The starting design was a helical minibinder of 90 residues, modeled against an MmcQ/YjbR family DNA-binding protein from Bacillales. It lay with its second helix across the target, supported by the end of its fourth helix and the loop that followed. All structures and effects described here were computed, not measured.

Target sequence: MEDILKEYCKSLLGATYDFQVDWNADRFHVGGKIFAMLSSNQNSQKYITLKCDPVESEELQEVYKGSIIPGYHMNKTHWITVYYESDLSVEFIQKLIGCSYELIFGKLTKRMQNNIRKMGEL

Starting binder sequence: QISEATLERLYEKLPELDDDELMAVQFMVDRLVRQGATLREIYEFVSDRKQMREQVRRAFPHYSEEEQNRIVNKIMREVRRAILEVLRQQ

Around the start of the second helix, binder Asp18 and Asp19 formed salt bridges with target Lys33 and Lys51, and binder Asp20 hydrogen-bonded to the backbone of target Ile34. Farther along, binder Met23, Ala24, Gln26 and Phe27 covered a patch made of target Trp23, Met37, His73 and Met74. Binder Arg58, Ala59, His62 and Tyr63 added mostly polar contacts nearby. Every mutation below was made in the binder and compared with the current lead, initially this starting design.

The first design carried Phe27→Glu/Asp30→Glu. Phe27 had packed against target Trp23, Met37 and His73, while Asp30 only grazed that histidine. The pair was annotated as strongly reducing predicted affinity. No reliable binding pose emerged, probably because a carboxylate had replaced a ring on a largely nonpolar patch, although the two mutations were not separated.

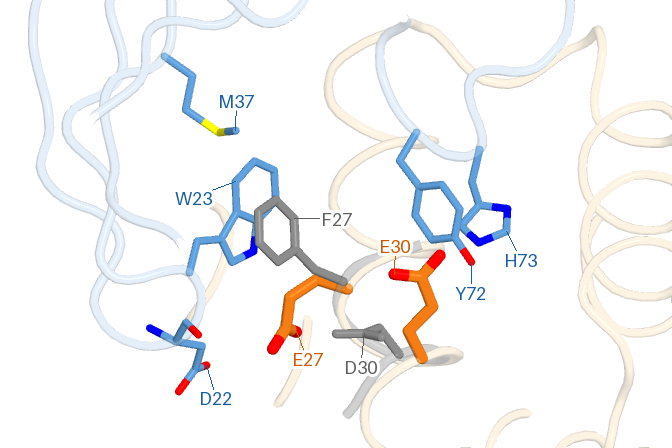
Phe27→Glu/Asp30→Glu near target Trp23, Met37 and His73, with old side chains in gray, new ones in orange and target residues in blue. Dashes in these pictures mark polar contacts in a single prediction; the description keeps to bonds found in a majority of the models.

Gln26→Ser shortened a second-helix residue that rested on target His73. Basically, predicted binding stayed where it was. Serine kept the contact and added a hydrogen bond to the histidine, which binder Asp30 now also leaned on. The long glutamine seemed dispensable, but the extra bond brought no evident gain.

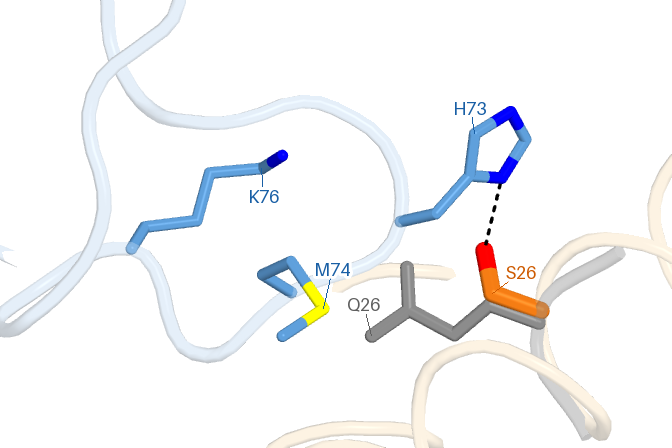
Gln26→Ser beside target His73, Met74 and Lys76.

Gln89→Glu altered a residue at the far end of the fifth helix that had no steady contact with the target. As modeled, it appeared to leave binding essentially unaffected. The glutamate made no lasting contact either, so its charge presumably had little to act on.

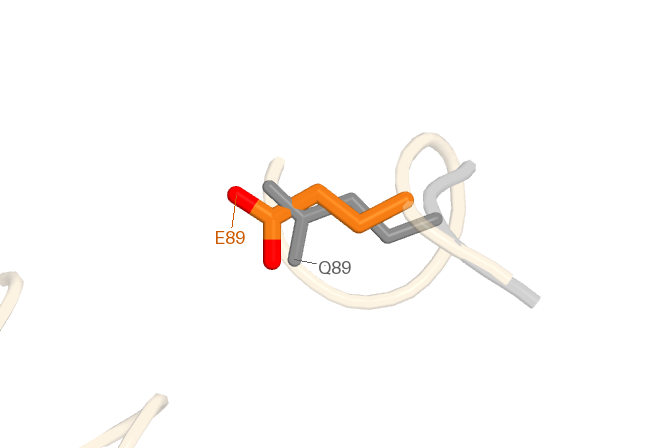
Gln89→Glu, with no target residue close enough to be drawn.

Phe27→Met/Arg58→Gly replaced both the ring on the nonpolar patch and a fourth-helix arginine, which had a salt bridge to target Asp22 and a backbone hydrogen bond to target Gln20. The predicted effect was a large loss of affinity. Methionine reached target Trp23 and His73 but missed Met37, and glycine kept only the backbone bond. Binder Asp30 moved against target His73, while binder His62 and Tyr63 lost some of their hold on target Gly32. Both parts of the interface had thinned, and either could have contributed.

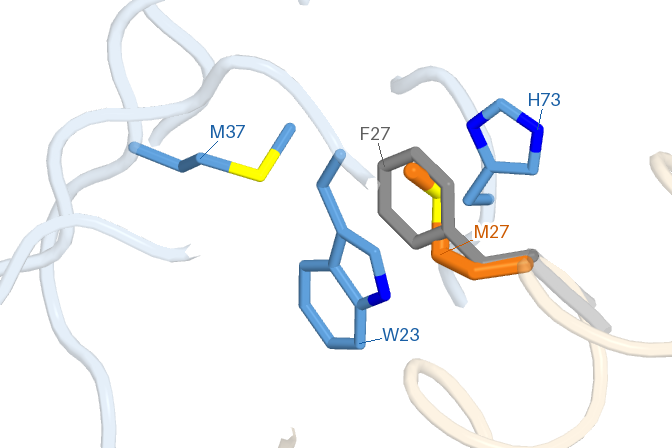
Phe27→Met among target Trp23, Met37 and His73.

Phe27→Trp/Asp30→Ser enlarged the ring facing target Trp23, Met37 and His73 and removed the charge that skirted His73. The combination pushed predicted binding downward. Tryptophan touched the same three residues, and serine remained marginal. The contacts did not explain the loss, though the bulkier ring may have fitted less well.

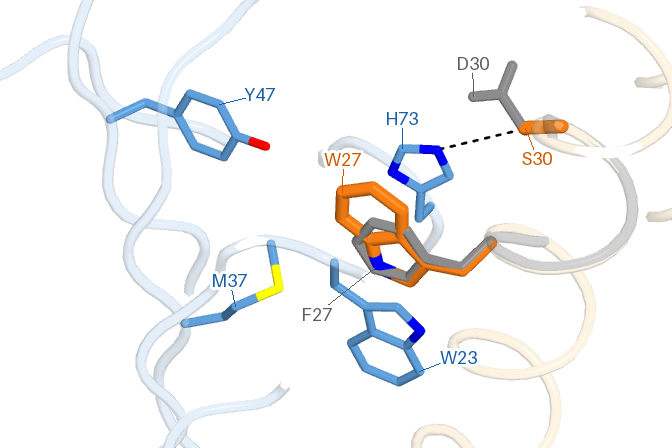
Phe27→Trp/Asp30→Ser near target Trp23, Met37, Tyr47 and His73.

Asp19→Thr changed the residue that paired with target Lys51 and both hydrogen-bonded to and packed against target Trp79. In the model, it appeared to impair binding severely. The binder could no longer be placed with confidence. Threonine could still hydrogen-bond but could not form a salt bridge, which suggested that the carboxylate itself mattered.

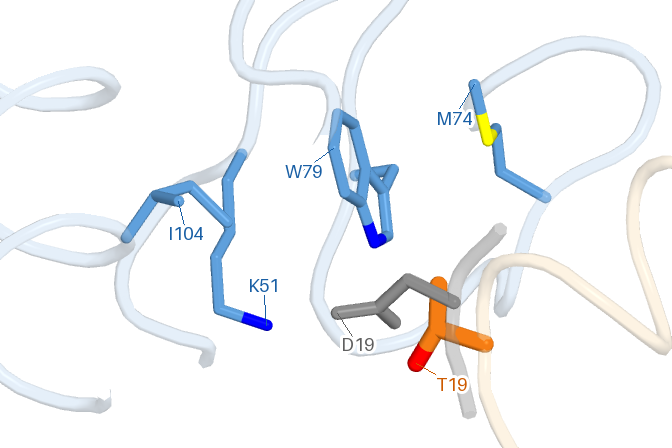
Asp19→Thr near target Lys51, Met74, Trp79 and Ile104.

Asp19→Phe/Asp20→Tyr put aromatic rings at two adjacent positions. Asp19 had engaged target Lys51 and Trp79, and Asp20 had lain against target Lys33 and Ile34, bonding to the latter's backbone. This design was marked as sharply reducing predicted affinity. It gave no dependable pose. Losing the Asp19 carboxylate could have been enough, so little was learned about position 20.

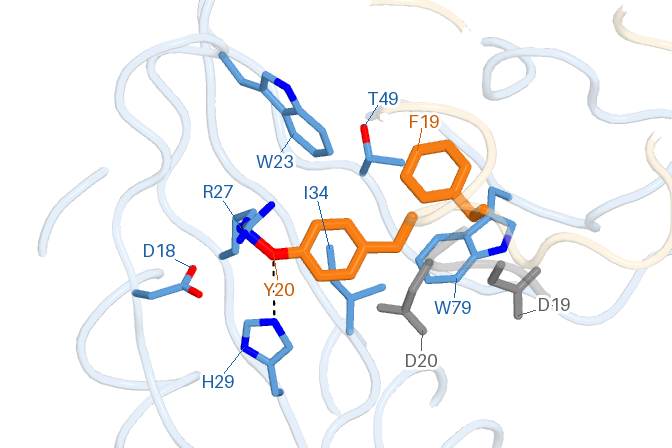
Asp19→Phe/Asp20→Tyr amid target Trp23, His29, Ile34, Thr49 and Trp79.

Arg58→Glu reversed the charge that paired with target Asp22, at a residue also bonded through the backbone to target Gln20. In short, predicted binding went down. The backbone bond survived, but two negative charges now sat close together, a likely source of repulsion. Binder His62 and Tyr63 again lost contacts with target Gly32. New contacts from binder Asp20 to target His29 and from binder Ala59 to target Trp23 evidently did not compensate.

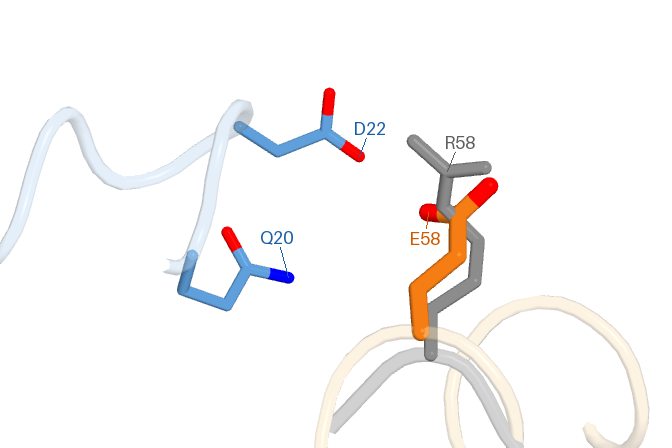
Arg58→Glu beside target Gln20 and Asp22.

Asp19→Arg reversed the charge facing target Lys51 and Trp79. The modeled result was much weaker binding. No trustworthy pose was found. A long cation beside a lysine was probably unfavorable, but neutral threonine had also fared badly, so the missing carboxylate was the simplest shared explanation.

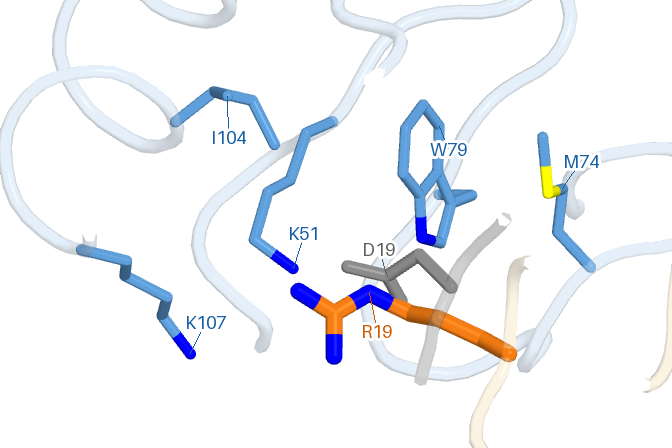
Asp19→Arg near target Lys51, Trp79, Ile104 and Lys107.

The next design combined Gln26→Phe/Phe27→Ile/Ala59→Gln. Gln26 had touched target His73, Phe27 had covered target Trp23, Met37 and His73, and Ala59 had a backbone hydrogen bond to target Arg27. Together they were rated a major loss in predicted affinity. The pose became uncertain. A branched isoleucine may have been a poor substitute for the flat ring, but the added bulk at 26 or 59 could also have interfered.

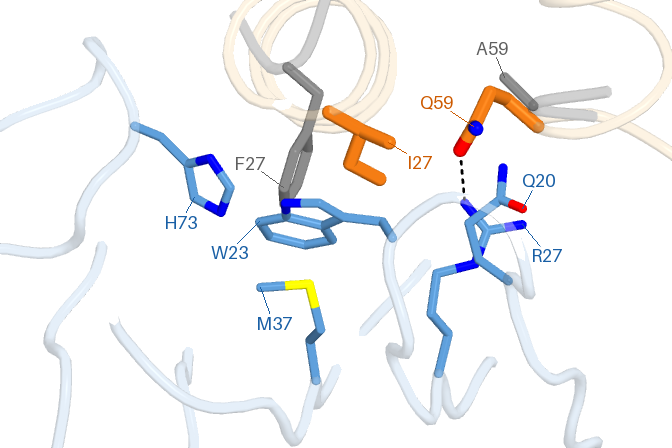
Phe27→Ile/Ala59→Gln near target Gln20, Trp23, Arg27, Met37 and His73.

Phe27→Leu, on its own, placed an aliphatic side chain where the ring had met target Trp23, Met37 and His73. It drove predicted binding steeply downward. The model settled on no convincing arrangement. Since leucine is also hydrophobic, the site seemed to need the shape or aromatic character of phenylalanine as well.

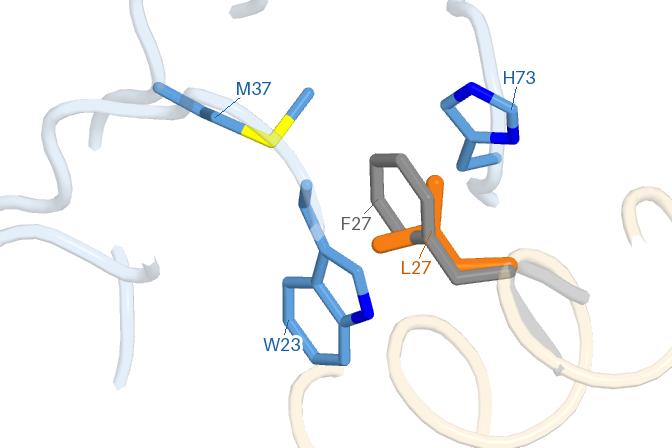
Phe27→Leu among target Trp23, Met37 and His73.

Asp19→Leu/Gln26→Glu removed the charge next to target Lys51 and Trp79 and added one at the residue resting on target His73. When modeled, the pair appeared to weaken binding greatly. The binder shifted, with leucine packing against target Ile34, Met37, Thr49 and Trp79 and glutamate hydrogen-bonding to His73. Binder Asp20 left target Lys33 and the Ile34 backbone for target Trp23 and His29, and binder Leu22 replaced Met23 against target Met74. The new packing apparently could not make up for the lost polar anchors, though the glutamate's share was unknown.

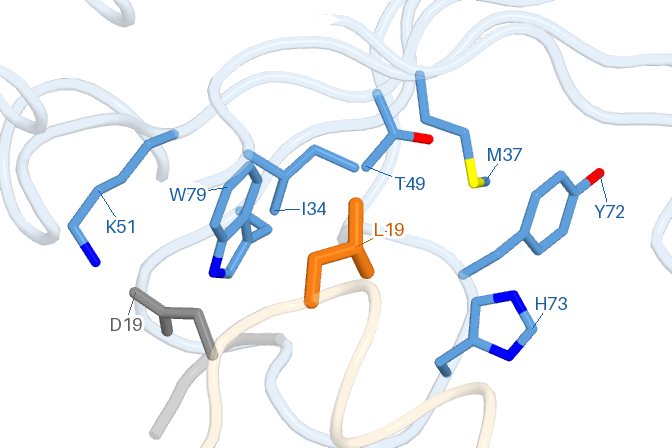
Asp19→Leu among target Ile34, Met37, Thr49, Lys51 and Trp79.

Another design carried Leu22→Tyr/Gln26→Val/Glu66→Ala. Leu22, in the second helix, had only brushed target His73 and Asn75, Gln26 had rested on His73, and Glu66, in the fifth helix, had no steady target contact. The set was annotated as enhancing predicted affinity and became the current lead. Tyrosine packed against target His73 and Met74, valine kept the His73 contact, and alanine stayed clear of the target. Fuller coverage of this target loop was a plausible cause, but no mutation could be credited alone.

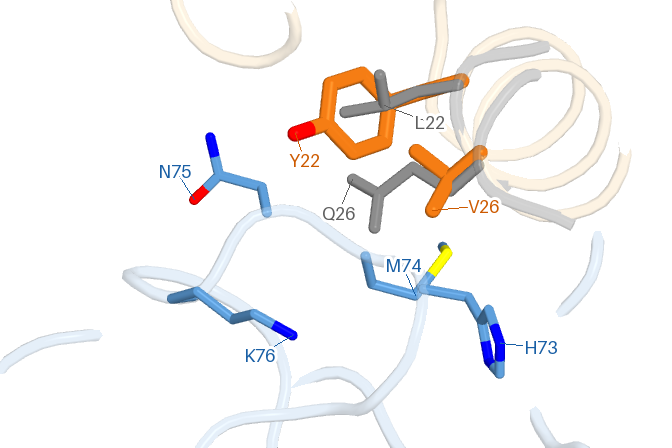
Leu22→Tyr/Gln26→Val along target His73, Met74, Asn75 and Lys76.

Phe27→Leu was then made in the new lead, where the ring still touched target Trp23, Met37 and His73. Put simply, predicted binding fell a long way. This time a pose remained, with leucine contacting Trp23 and His73 but not Met37. The shorter side chain seemed to cover the patch poorly in either background.

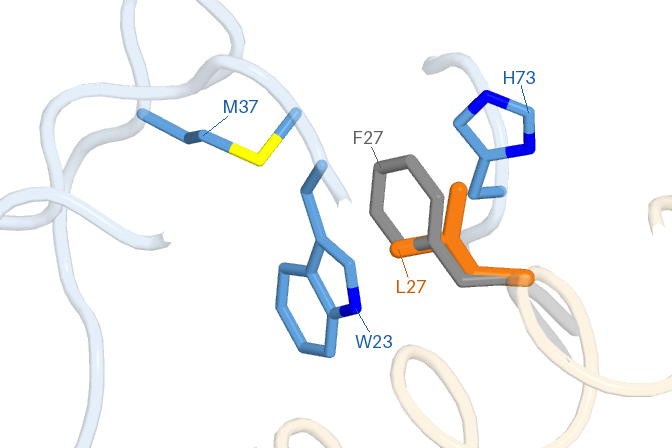
Phe27→Leu in the Tyr22-bearing binder, near target Trp23, Met37 and His73.

Phe27→Met, now alone, set a flexible chain in place of the ring against those same three target residues. In the model it impaired binding, though less than leucine had. Methionine preserved all three contacts. Its reach may have helped, while the remaining deficit suggested that a rigid, flat face suited target Trp23 and His73 better.

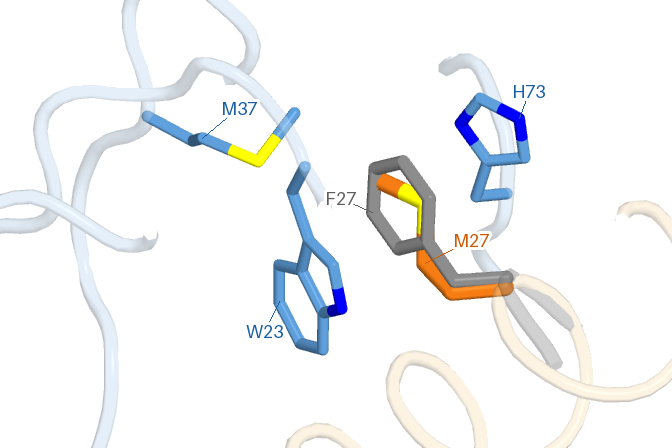
Phe27→Met facing target Trp23, Met37 and His73.

Val33→Ala/Glu44→Arg changed residues in the second and third helices, neither in steady contact with the target. The pair was marked as raising predicted affinity and was carried forward in the current lead. Neither new side chain engaged the target, so the contacts offered no explanation. An indirect effect on the binder's own packing or charge was possible.

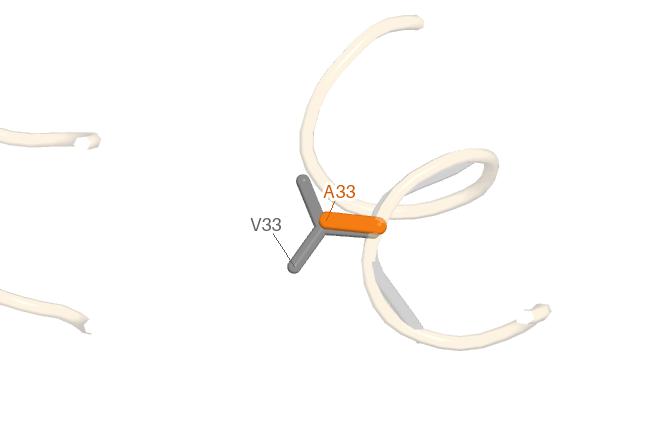
Val33→Ala, with no target residue near enough to be drawn.

Phe27→Gly/His62→Phe removed the side chain covering target Trp23, Met37 and His73 and changed a loop histidine that, in this lead, rested on target His29. Predicted binding dropped sharply. No credible pose remained. Glycine would have left the patch bare and may have loosened the helix, so the effect of Phe62 could not be judged.

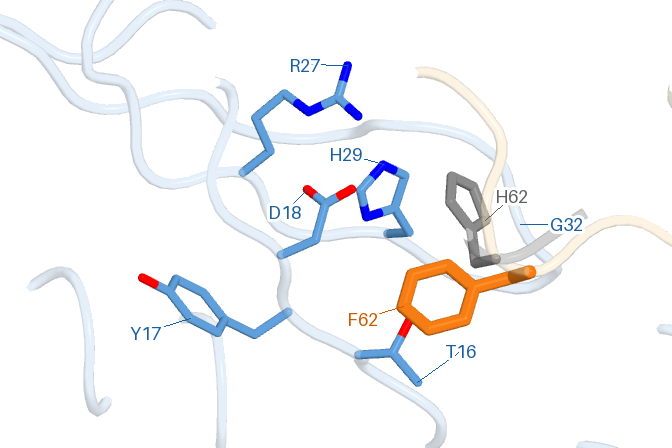
His62→Phe near target Tyr17, Arg27, His29 and Gly32.

Met23→Ala trimmed a central second-helix residue that touched target Trp23, Ile34, Met37 and Met74 in the current lead. As modeled, it enhanced binding, and the design took over as lead. Alanine kept only the Trp23 and Met74 contacts. Binder Asp19 also lost touch with target Met74, and binder Phe27 with target Met37. Fewer contacts did not explain a gain, but methionine may have been crowding the site. The result also suggested that Phe27 was valuable for more than its reach to Met37.

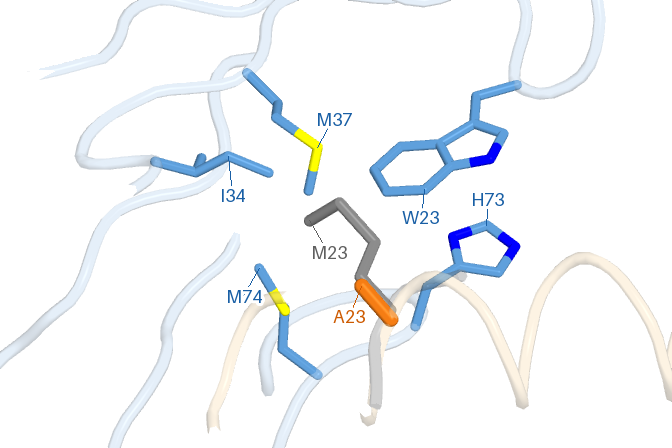
Met23→Ala among target Trp23, Ile34, Met37, His73 and Met74.

The best design overall carried Leu22→Tyr/Met23→Ala/Gln26→Val/Val33→Ala/Glu44→Arg/Glu66→Ala. Its interface was modeled with confidence, and its predicted binding was far better than that of the starting design.

Final binder sequence: QISEATLERLYEKLPELDDDEYAAVVFMVDRLARQGATLREIYRFVSDRKQMREQVRRAFPHYSEAEQNRIVNKIMREVRRAILEVLRQQ

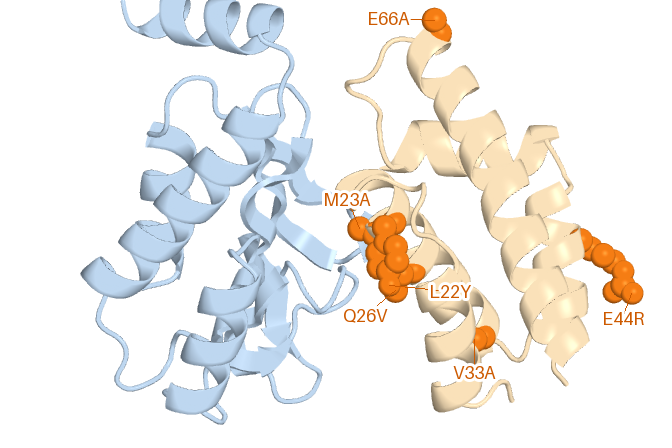
The final complex, with the target in pale blue, the binder in pale orange and the side chains that differ from the start as orange spheres.

The predictions favored a binder with firm polar anchors around a modest nonpolar center. They called for aspartate at binder position 19 against target Lys51 and Trp79, phenylalanine at 27 against target Trp23 and His73, and arginine at 58 opposite target Asp22. Alanine was preferred to methionine at 23. Tyrosine at 22 and valine at 26 suited the target's His73 and Met74 loop, although they were only tested as part of a group, as were the noncontacting Ala33, Arg44 and Ala66. Binder Asp18, Asp20, Ala24, Ala59, His62 and Tyr63 remained in the interface, but none was varied alone. The changes to avoid were removing the carboxylate at 19, placing an acid at 58, and replacing Phe27, even with another hydrophobic residue.